Variants of a minibinder against a KOW domain-containing protein

The target is a KOW domain-containing protein from unclassified Dolichocephalovirinae, or possibly one domain of it: MDVPMLKKGDFVKLTSVRAWGGNRGKVMLVRRAQVTSVTKAGFASIDARPSERYQPIANSPDGLYREWTPKTMAGLADSIVTIAPITAEEYAGLPATNEDARAYARRLLQET

The starting design is a helical minibinder of 74 residues: SRAELFRRLRGARRELRRLAREGRFRESGELFVRAARALADAVARSGDPRFEQRAARVQFDLSEMLDEIFAAQQ

Modelled complex:
Amino acid sequence: MDVPMLKKGDFVKLTSVRAWGGNRGKVMLVRRAQVTSVTKAGFASIDARPSERYQPIANSPDGLYREWTPKTMAGLADSIVTIAPITAEEYAGLPATNEDARAYARRLLQET
Amino acid sequence: SRAELFRRLRGARRELRRLAREGRFRESGELFVRAARALADAVARSGDPRFEQRAARVQFDLSEMLDEIFAAQQ
């Protein structure tokens, strides 16, 4: 029982990689978010995506959570979303909104 | 390791194109999802902007290839 647990108020880094094409599929989104709740089963919710749930990745000592997908939808999800606990300092330096995250992602690709 | 990750992603890219050319599109989609998952997890663990920049480029290249494959299907 050594998997680190998120708790309400924790700061997380959200990384989203979209599975399908177009400009949205070519952009990896990185942004900040904050945990709004954790169920007794260990599913976390975050403010950035309030309708989605995140479960701890099995056997991950890093404390990573992955967006939970119902069994019937597994494998062909529209996007792959992972959250990781971060410090308050890291949180302050990450994009605060989806719009800011998209702008950051475009700049990241231009600075190759 | 990061080098091992990128070697595996290059291999996945070759296999993705092969599967698509053979008409095995579900399998190519599943492989893409696995590659995207590995990339997202690695970026989530990292605080290194140089690694994030390289990972963003790999994501862009994989997505571009997938778009080309689906366009050729039409």

The target site combines strand residues such as K13, T15, V17, R18, R66, I80 and T82, loop residues such as W20, M28, D62 and L64, and a helix bearing A105, L108 and L109. Nothing here comes from a binding measurement; structures and outcomes alike are computed. Each mutant is made from the incumbent, the best design so far, and compared with it. The first incumbent is the starting design, which cannot be placed reliably on the target.

What does Q59→H do in the binder's third helix?

Prediction: The mutant underperforms in silico. Neither the glutamine nor the histidine version has a dependable binding geometry, so contacts cannot explain the difference. The starting design stays.

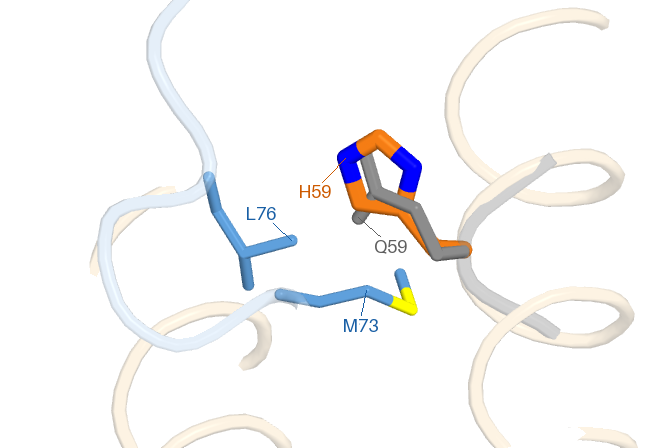
Q59→H with the old binder laid onto the new pose, showing the old side chain in gray, the new one in orange, and target M73 and L76 in blue. Here and below, any dashes link polar atoms that lie close in one sampled model; the text counts only contacts that most of the models share.

What about R45→E in the second helix with S63→V in the third?

Prediction: The pair is expected to reduce affinity. One substitution reverses a charge and the other trades a hydroxyl for a branched hydrophobic group, but without a trustworthy model of the complex neither can be blamed. Both are dropped.

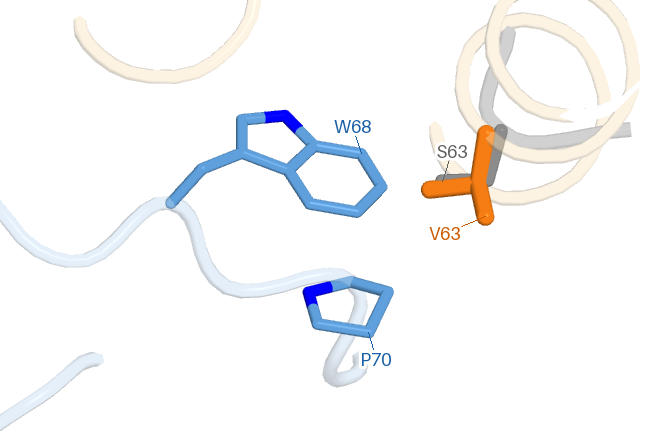
S63→V with target W68 and P70, the old binder laid onto the new pose.

How do P49→K, Q53→R and Q59→H fare together in the third helix?

Prediction: They are predicted to impair binding. The helix gains positive charge, yet the binder's placement remains uncertain and offers no structural explanation. The incumbent is unchanged.

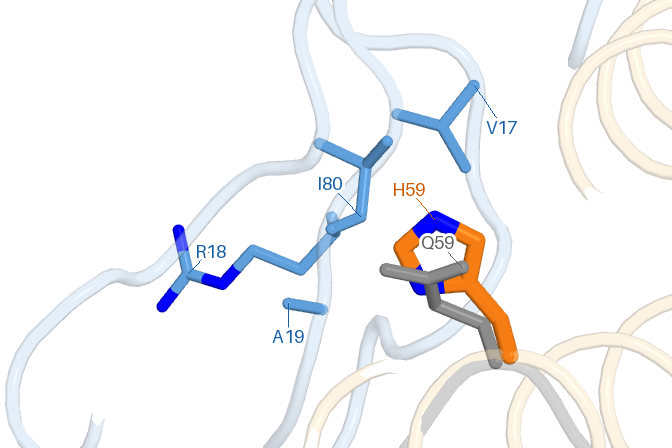
Q59→H with target V17, R18, A19 and I80, the old binder laid onto the new pose.

What happens when Q53→R is paired with A56→L, a turn further along?

Prediction: Predicted affinity is far higher, and both substitutions are carried forward. The binder now has a well-defined position, with its R53 against target L108 and its L56 among target M28, A105 and L108. Leucine plausibly anchors the helix in a hydrophobic patch that alanine is too short to fill, although neither substitution is tested alone.

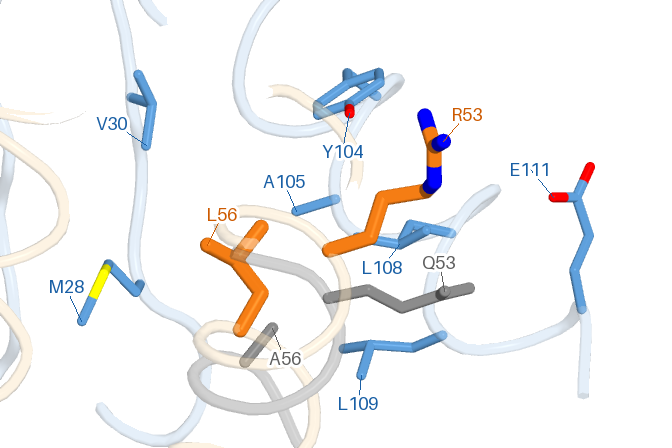
A56→L and Q53→R with target M28, Y104, A105, L108 and L109.

What follows from D41→R in the second helix with the reversion R53→Q?

Prediction: This mutant underperforms by a wide margin in silico and is discarded. In the incumbent, binder D41 forms a salt bridge with target R66, hydrogen-bonds to T82 and rests against L64, while binder R53 meets target L108. The mutant has no reliable placement. Arginine at 41 probably repels target R66, but the reversion may contribute too.

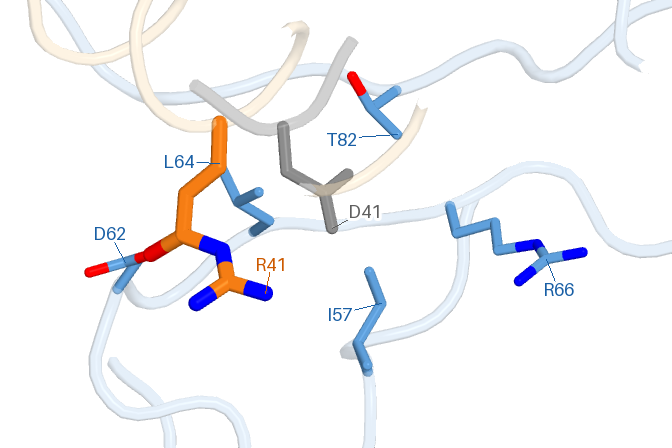
D41→R with target I57, D62, L64, R66 and T82.

What if an arginine moves along the second helix, through R37→A and A40→R?

Prediction: The move is predicted to be very damaging and is not kept. Binder R37 lies against target R66 and I80 despite the like charge of R66, and binder A40 has a backbone hydrogen bond with target T15. After the change, the binding geometry is uncertain. Lost packing at 37, a long charged side chain at 40, or both could be responsible.

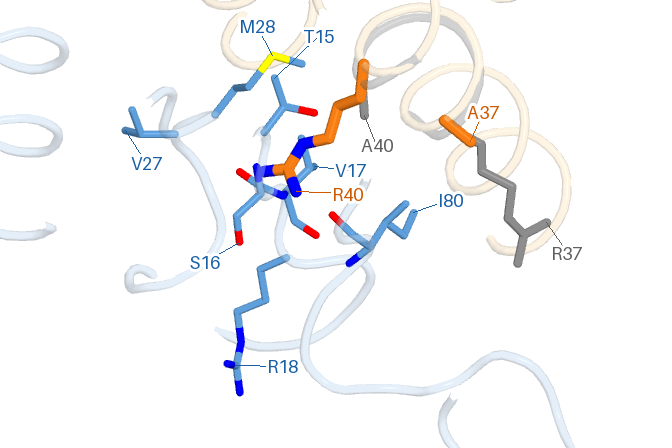
A40→R and R37→A with target T15, V17, M28 and I80, the mutant laid onto the earlier design's pose.

How does R45→H, near the end of the second helix, compare?

Prediction: It is expected to reduce affinity sharply, so arginine stays. Binder R45 lies along target D62 and L64 and forms a salt bridge with D62; with histidine, the complex cannot be modelled confidently. The shorter, mostly neutral side chain probably cannot maintain that charge pair.

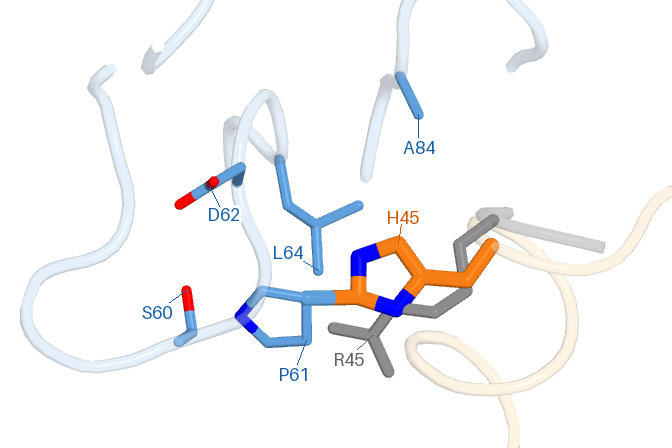
R45→H with target S60, D62, L64 and A84.

What do G29→S and A40→I do in the second helix?

Prediction: The mutant outperforms the incumbent in silico and replaces it. Where binder A40 has a backbone hydrogen bond with target T15, I40 nestles among target T15, V17, M28, I80, V81 and T82. Neither glycine nor serine at 29 makes a lasting target contact. The added hydrophobic packing is a plausible cause, though replacing glycine could also steady the helix.

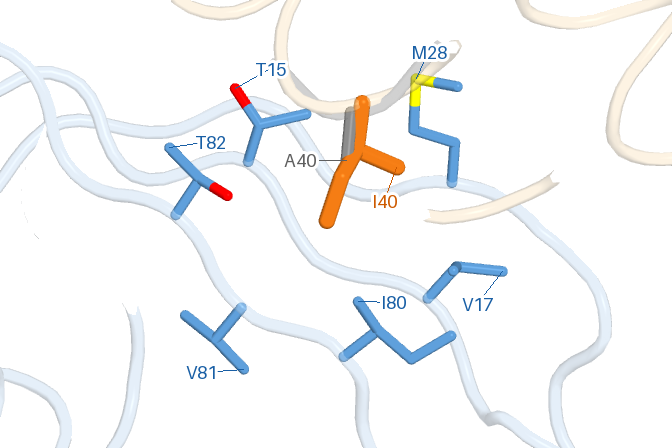
A40→I with target T15, V17, M28, I80, V81 and T82.

What is the effect of L39→M, D41→Y and L56→V together?

Prediction: Predicted affinity is much lower, and none is retained. Binder residue 39 only grazes target M28 in either form. Y41 contacts target I57, L64 and T82 but lacks aspartate's salt bridge and hydrogen bond. V56 keeps target M28 and meets L109 in place of A105 and L108. Binder R37 also parts from target R66, and binder A44 from target T82. The lost charge pair and smaller hydrophobic anchor are both likely costs.

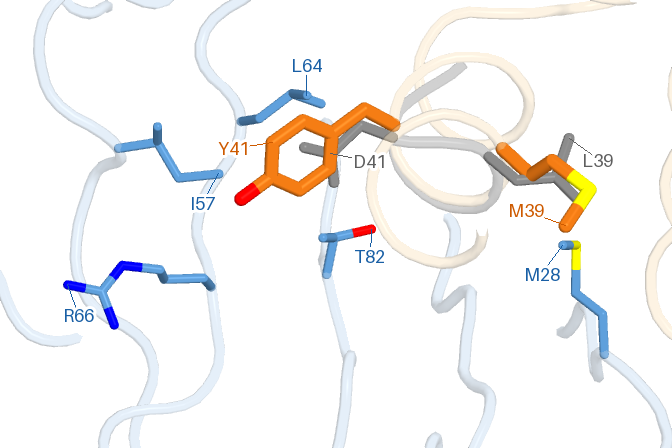
D41→Y and L39→M with target M28, I57, L64, R66 and T82.

How does the reversion I40→A fare alongside P49→K and Q59→H?

Prediction: The combination is predicted to improve binding and becomes the incumbent. Binder H59 keeps glutamine's contacts with target V17 and M28, adds R18 and hydrogen-bonds to its backbone. Target R18 also gains a backbone hydrogen bond with binder S63 and a salt bridge with binder D67. K49 brushes target G93 and Y104, where proline has no steady contact, while A40 retains only target V17.

The network around target R18 may outweigh the lost isoleucine packing, but credit cannot be assigned to one substitution. Since Q59→H underperforms in the starting design, any benefit seems to depend on the surrounding sequence.

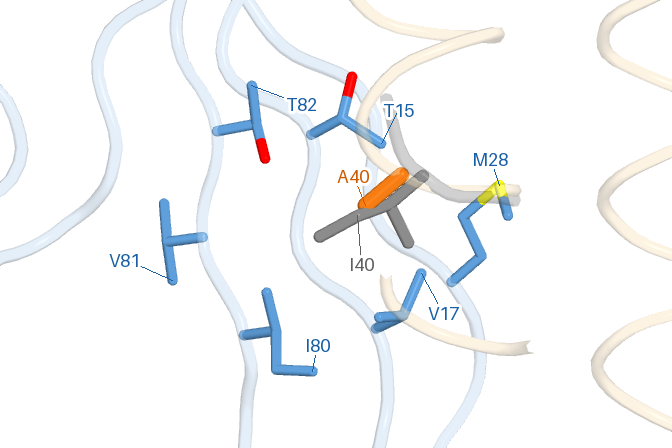
I40→A with target T15, V17, M28, I80, V81 and T82.

What comes of R37→E with A40→P?

Prediction: The pair is predicted to impair binding severely and is set aside. Binder E37 only skims target R66 and I80, against which arginine packs, even though its charge should suit R66. P40 adds target T15 and I80 to V17, but proline probably distorts the helix. Elsewhere, binder V33 loses target W20, while binder D67 gains target R24.

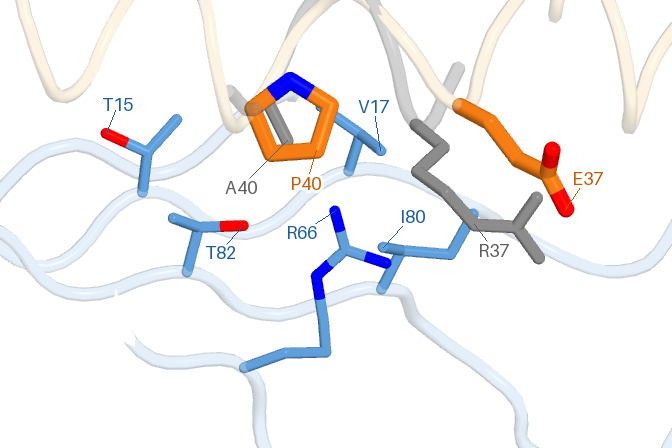
A40→P and R37→E with target T15, V17, R66, I80 and T82.

What happens with D41→R and L56→A?

Prediction: Computed affinity falls steeply, and the incumbent stands. Binder R41 touches target I57 and L64 without aspartate's bonds to R66 and T82, and binder R37 loses its packing against target R66. Leucine at 56 sits against target M28, A105 and L109, whereas alanine scarcely reaches M28, L108 and L109. Polar and hydrophobic anchoring appear to weaken together.

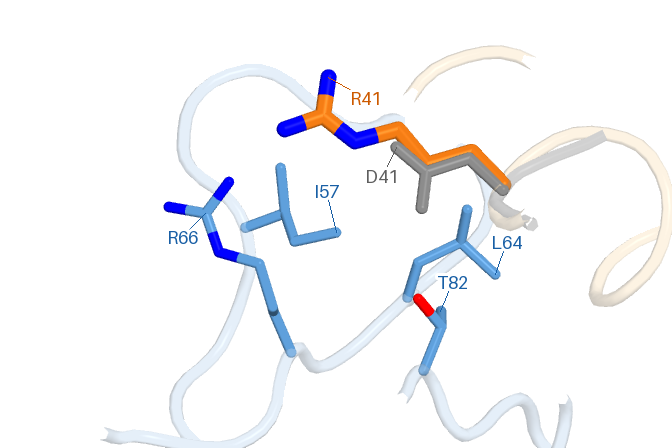
D41→R with target I57, L64, R66 and T82.

What does S46→T do in the loop between the second and third helices?

Prediction: It underperforms in silico, so serine remains. Both residues make a backbone hydrogen bond with target K13. Binder R53 gains a salt bridge with target E111, and binder L56 and D67 pick up target L108 and R24 respectively, while binder V33 loses target W20. These contacts do not readily explain the decline.

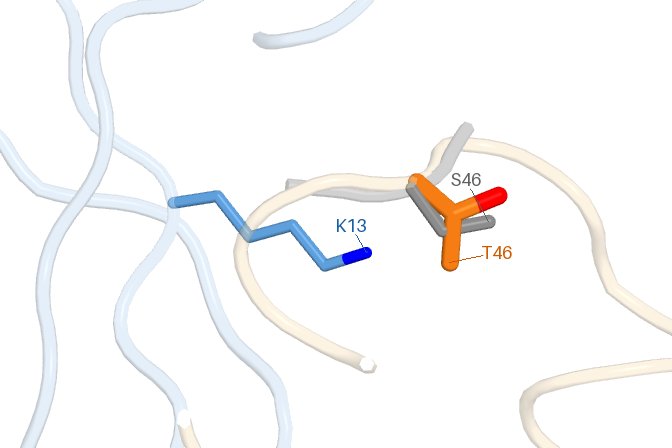
S46→T with target K13.

How about F32→P in the second helix with L66→F in the third?

Prediction: These substitutions are expected to reduce affinity and are not carried forward. Binder F32 lies against target R18 and A19, but proline keeps only A19. F66 settles against target W20, where leucine lightly touches R18 and W20. Despite some new packing at binder A36, A40 and L56, target R18 loses its packing with binder H59 and its backbone hydrogen bond with S63, and binder S29 leaves target W20. Proline may disturb this end of the interface.

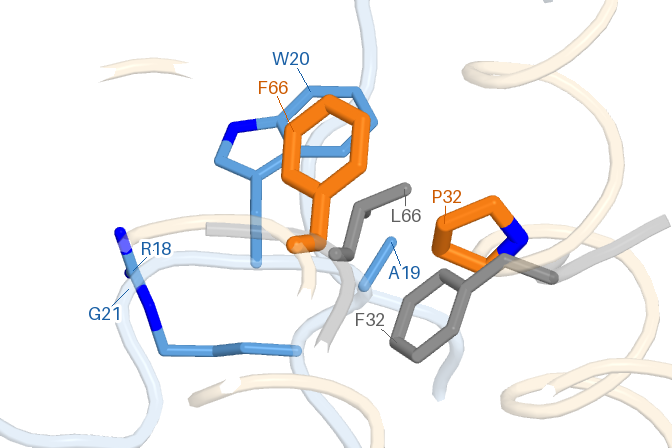
F32→P and L66→F with target R18, A19, W20 and G21.

What if L66→F comes with A55→K instead?

Prediction: This pairing is predicted to be highly damaging, leaving the incumbent in place. Binder A55 just reaches target M28, as binder L66 does R18 and W20, yet the mutant cannot be positioned with confidence. Lysine may suit the hydrophobic M28 poorly, but F66 occurs in both underperforming pairs and may share the blame.

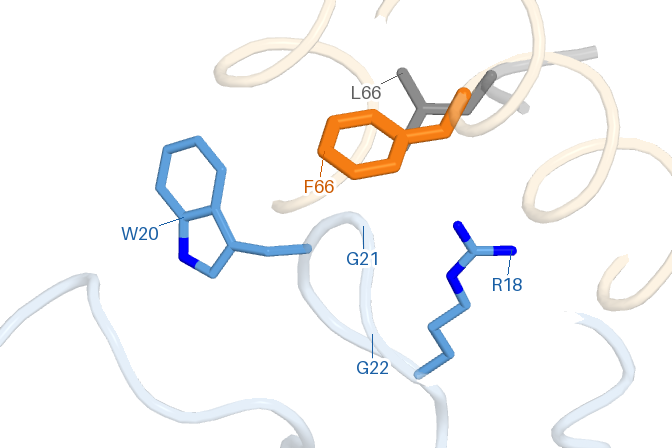
L66→F with target R18, W20, G21 and G22, the mutant laid onto the earlier design's pose.

What does A55→M do alone in the third helix?

Prediction: It is expected to enhance affinity and is kept. Like alanine, methionine makes only glancing contact with target M28, so direct packing does not explain the gain. The effect may be indirect, as binder R57 gains a hydrogen bond to target T112 and binder D67 now rests against target R24.

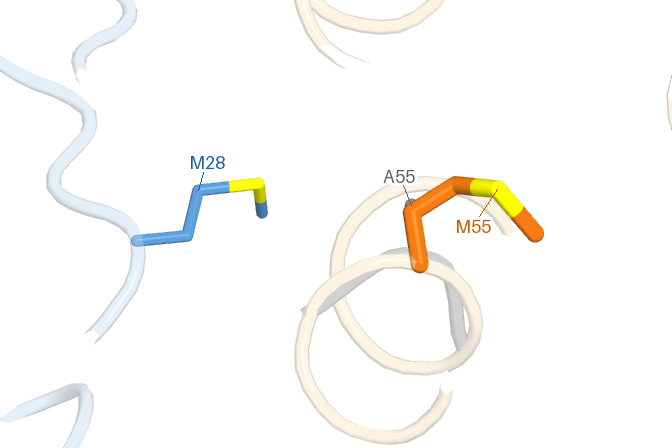
A55→M with target M28.

The best design overall far outperforms the start in silico and carries G29→S, P49→K, Q53→R, A55→M, A56→L and Q59→H: SRAELFRRLRGARRELRRLAREGRFRESSELFVRAARALADAVARSGDKRFERRMLRVHFDLSEMLDEIFAAQQ

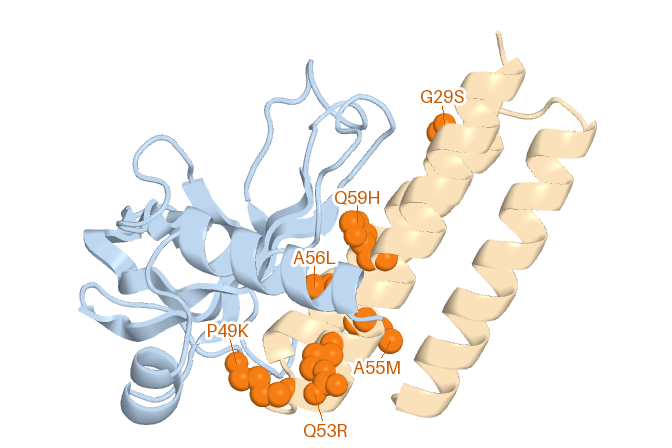
The whole final complex, with the target in pale blue, the binder in pale orange and side chains that differ from the start as orange spheres.

On the binder's second helix, the predictions favor complementary charges: aspartate at 41 for target R66 and T82, and arginine at 45 for target D62. The evidence at 45 is cleaner because that position is changed alone. Binder R37 supplies packing against target R66 and I80, and position 40 accommodates alanine or isoleucine. In the next loop, serine is preferred to threonine at 46, beside target K13.

On the third helix, they favor leucine at 56 for the hydrophobic patch around target M28, A105 and L109, flanked by binder R53 and R57, with methionine at 55. Target R18 is engaged by binder H59, S63 and D67, which offer hydrogen bonds and a negative charge, and by the aromatic F32 from the second helix.

The predictions disfavor histidine at binder position 45. On the less direct evidence of combined substitutions, they also disfavor arginine or tyrosine at 41, smaller side chains at 56, loss of arginine at 37, arginine at 40, lysine at 55, phenylalanine at 66 and proline within the second helix.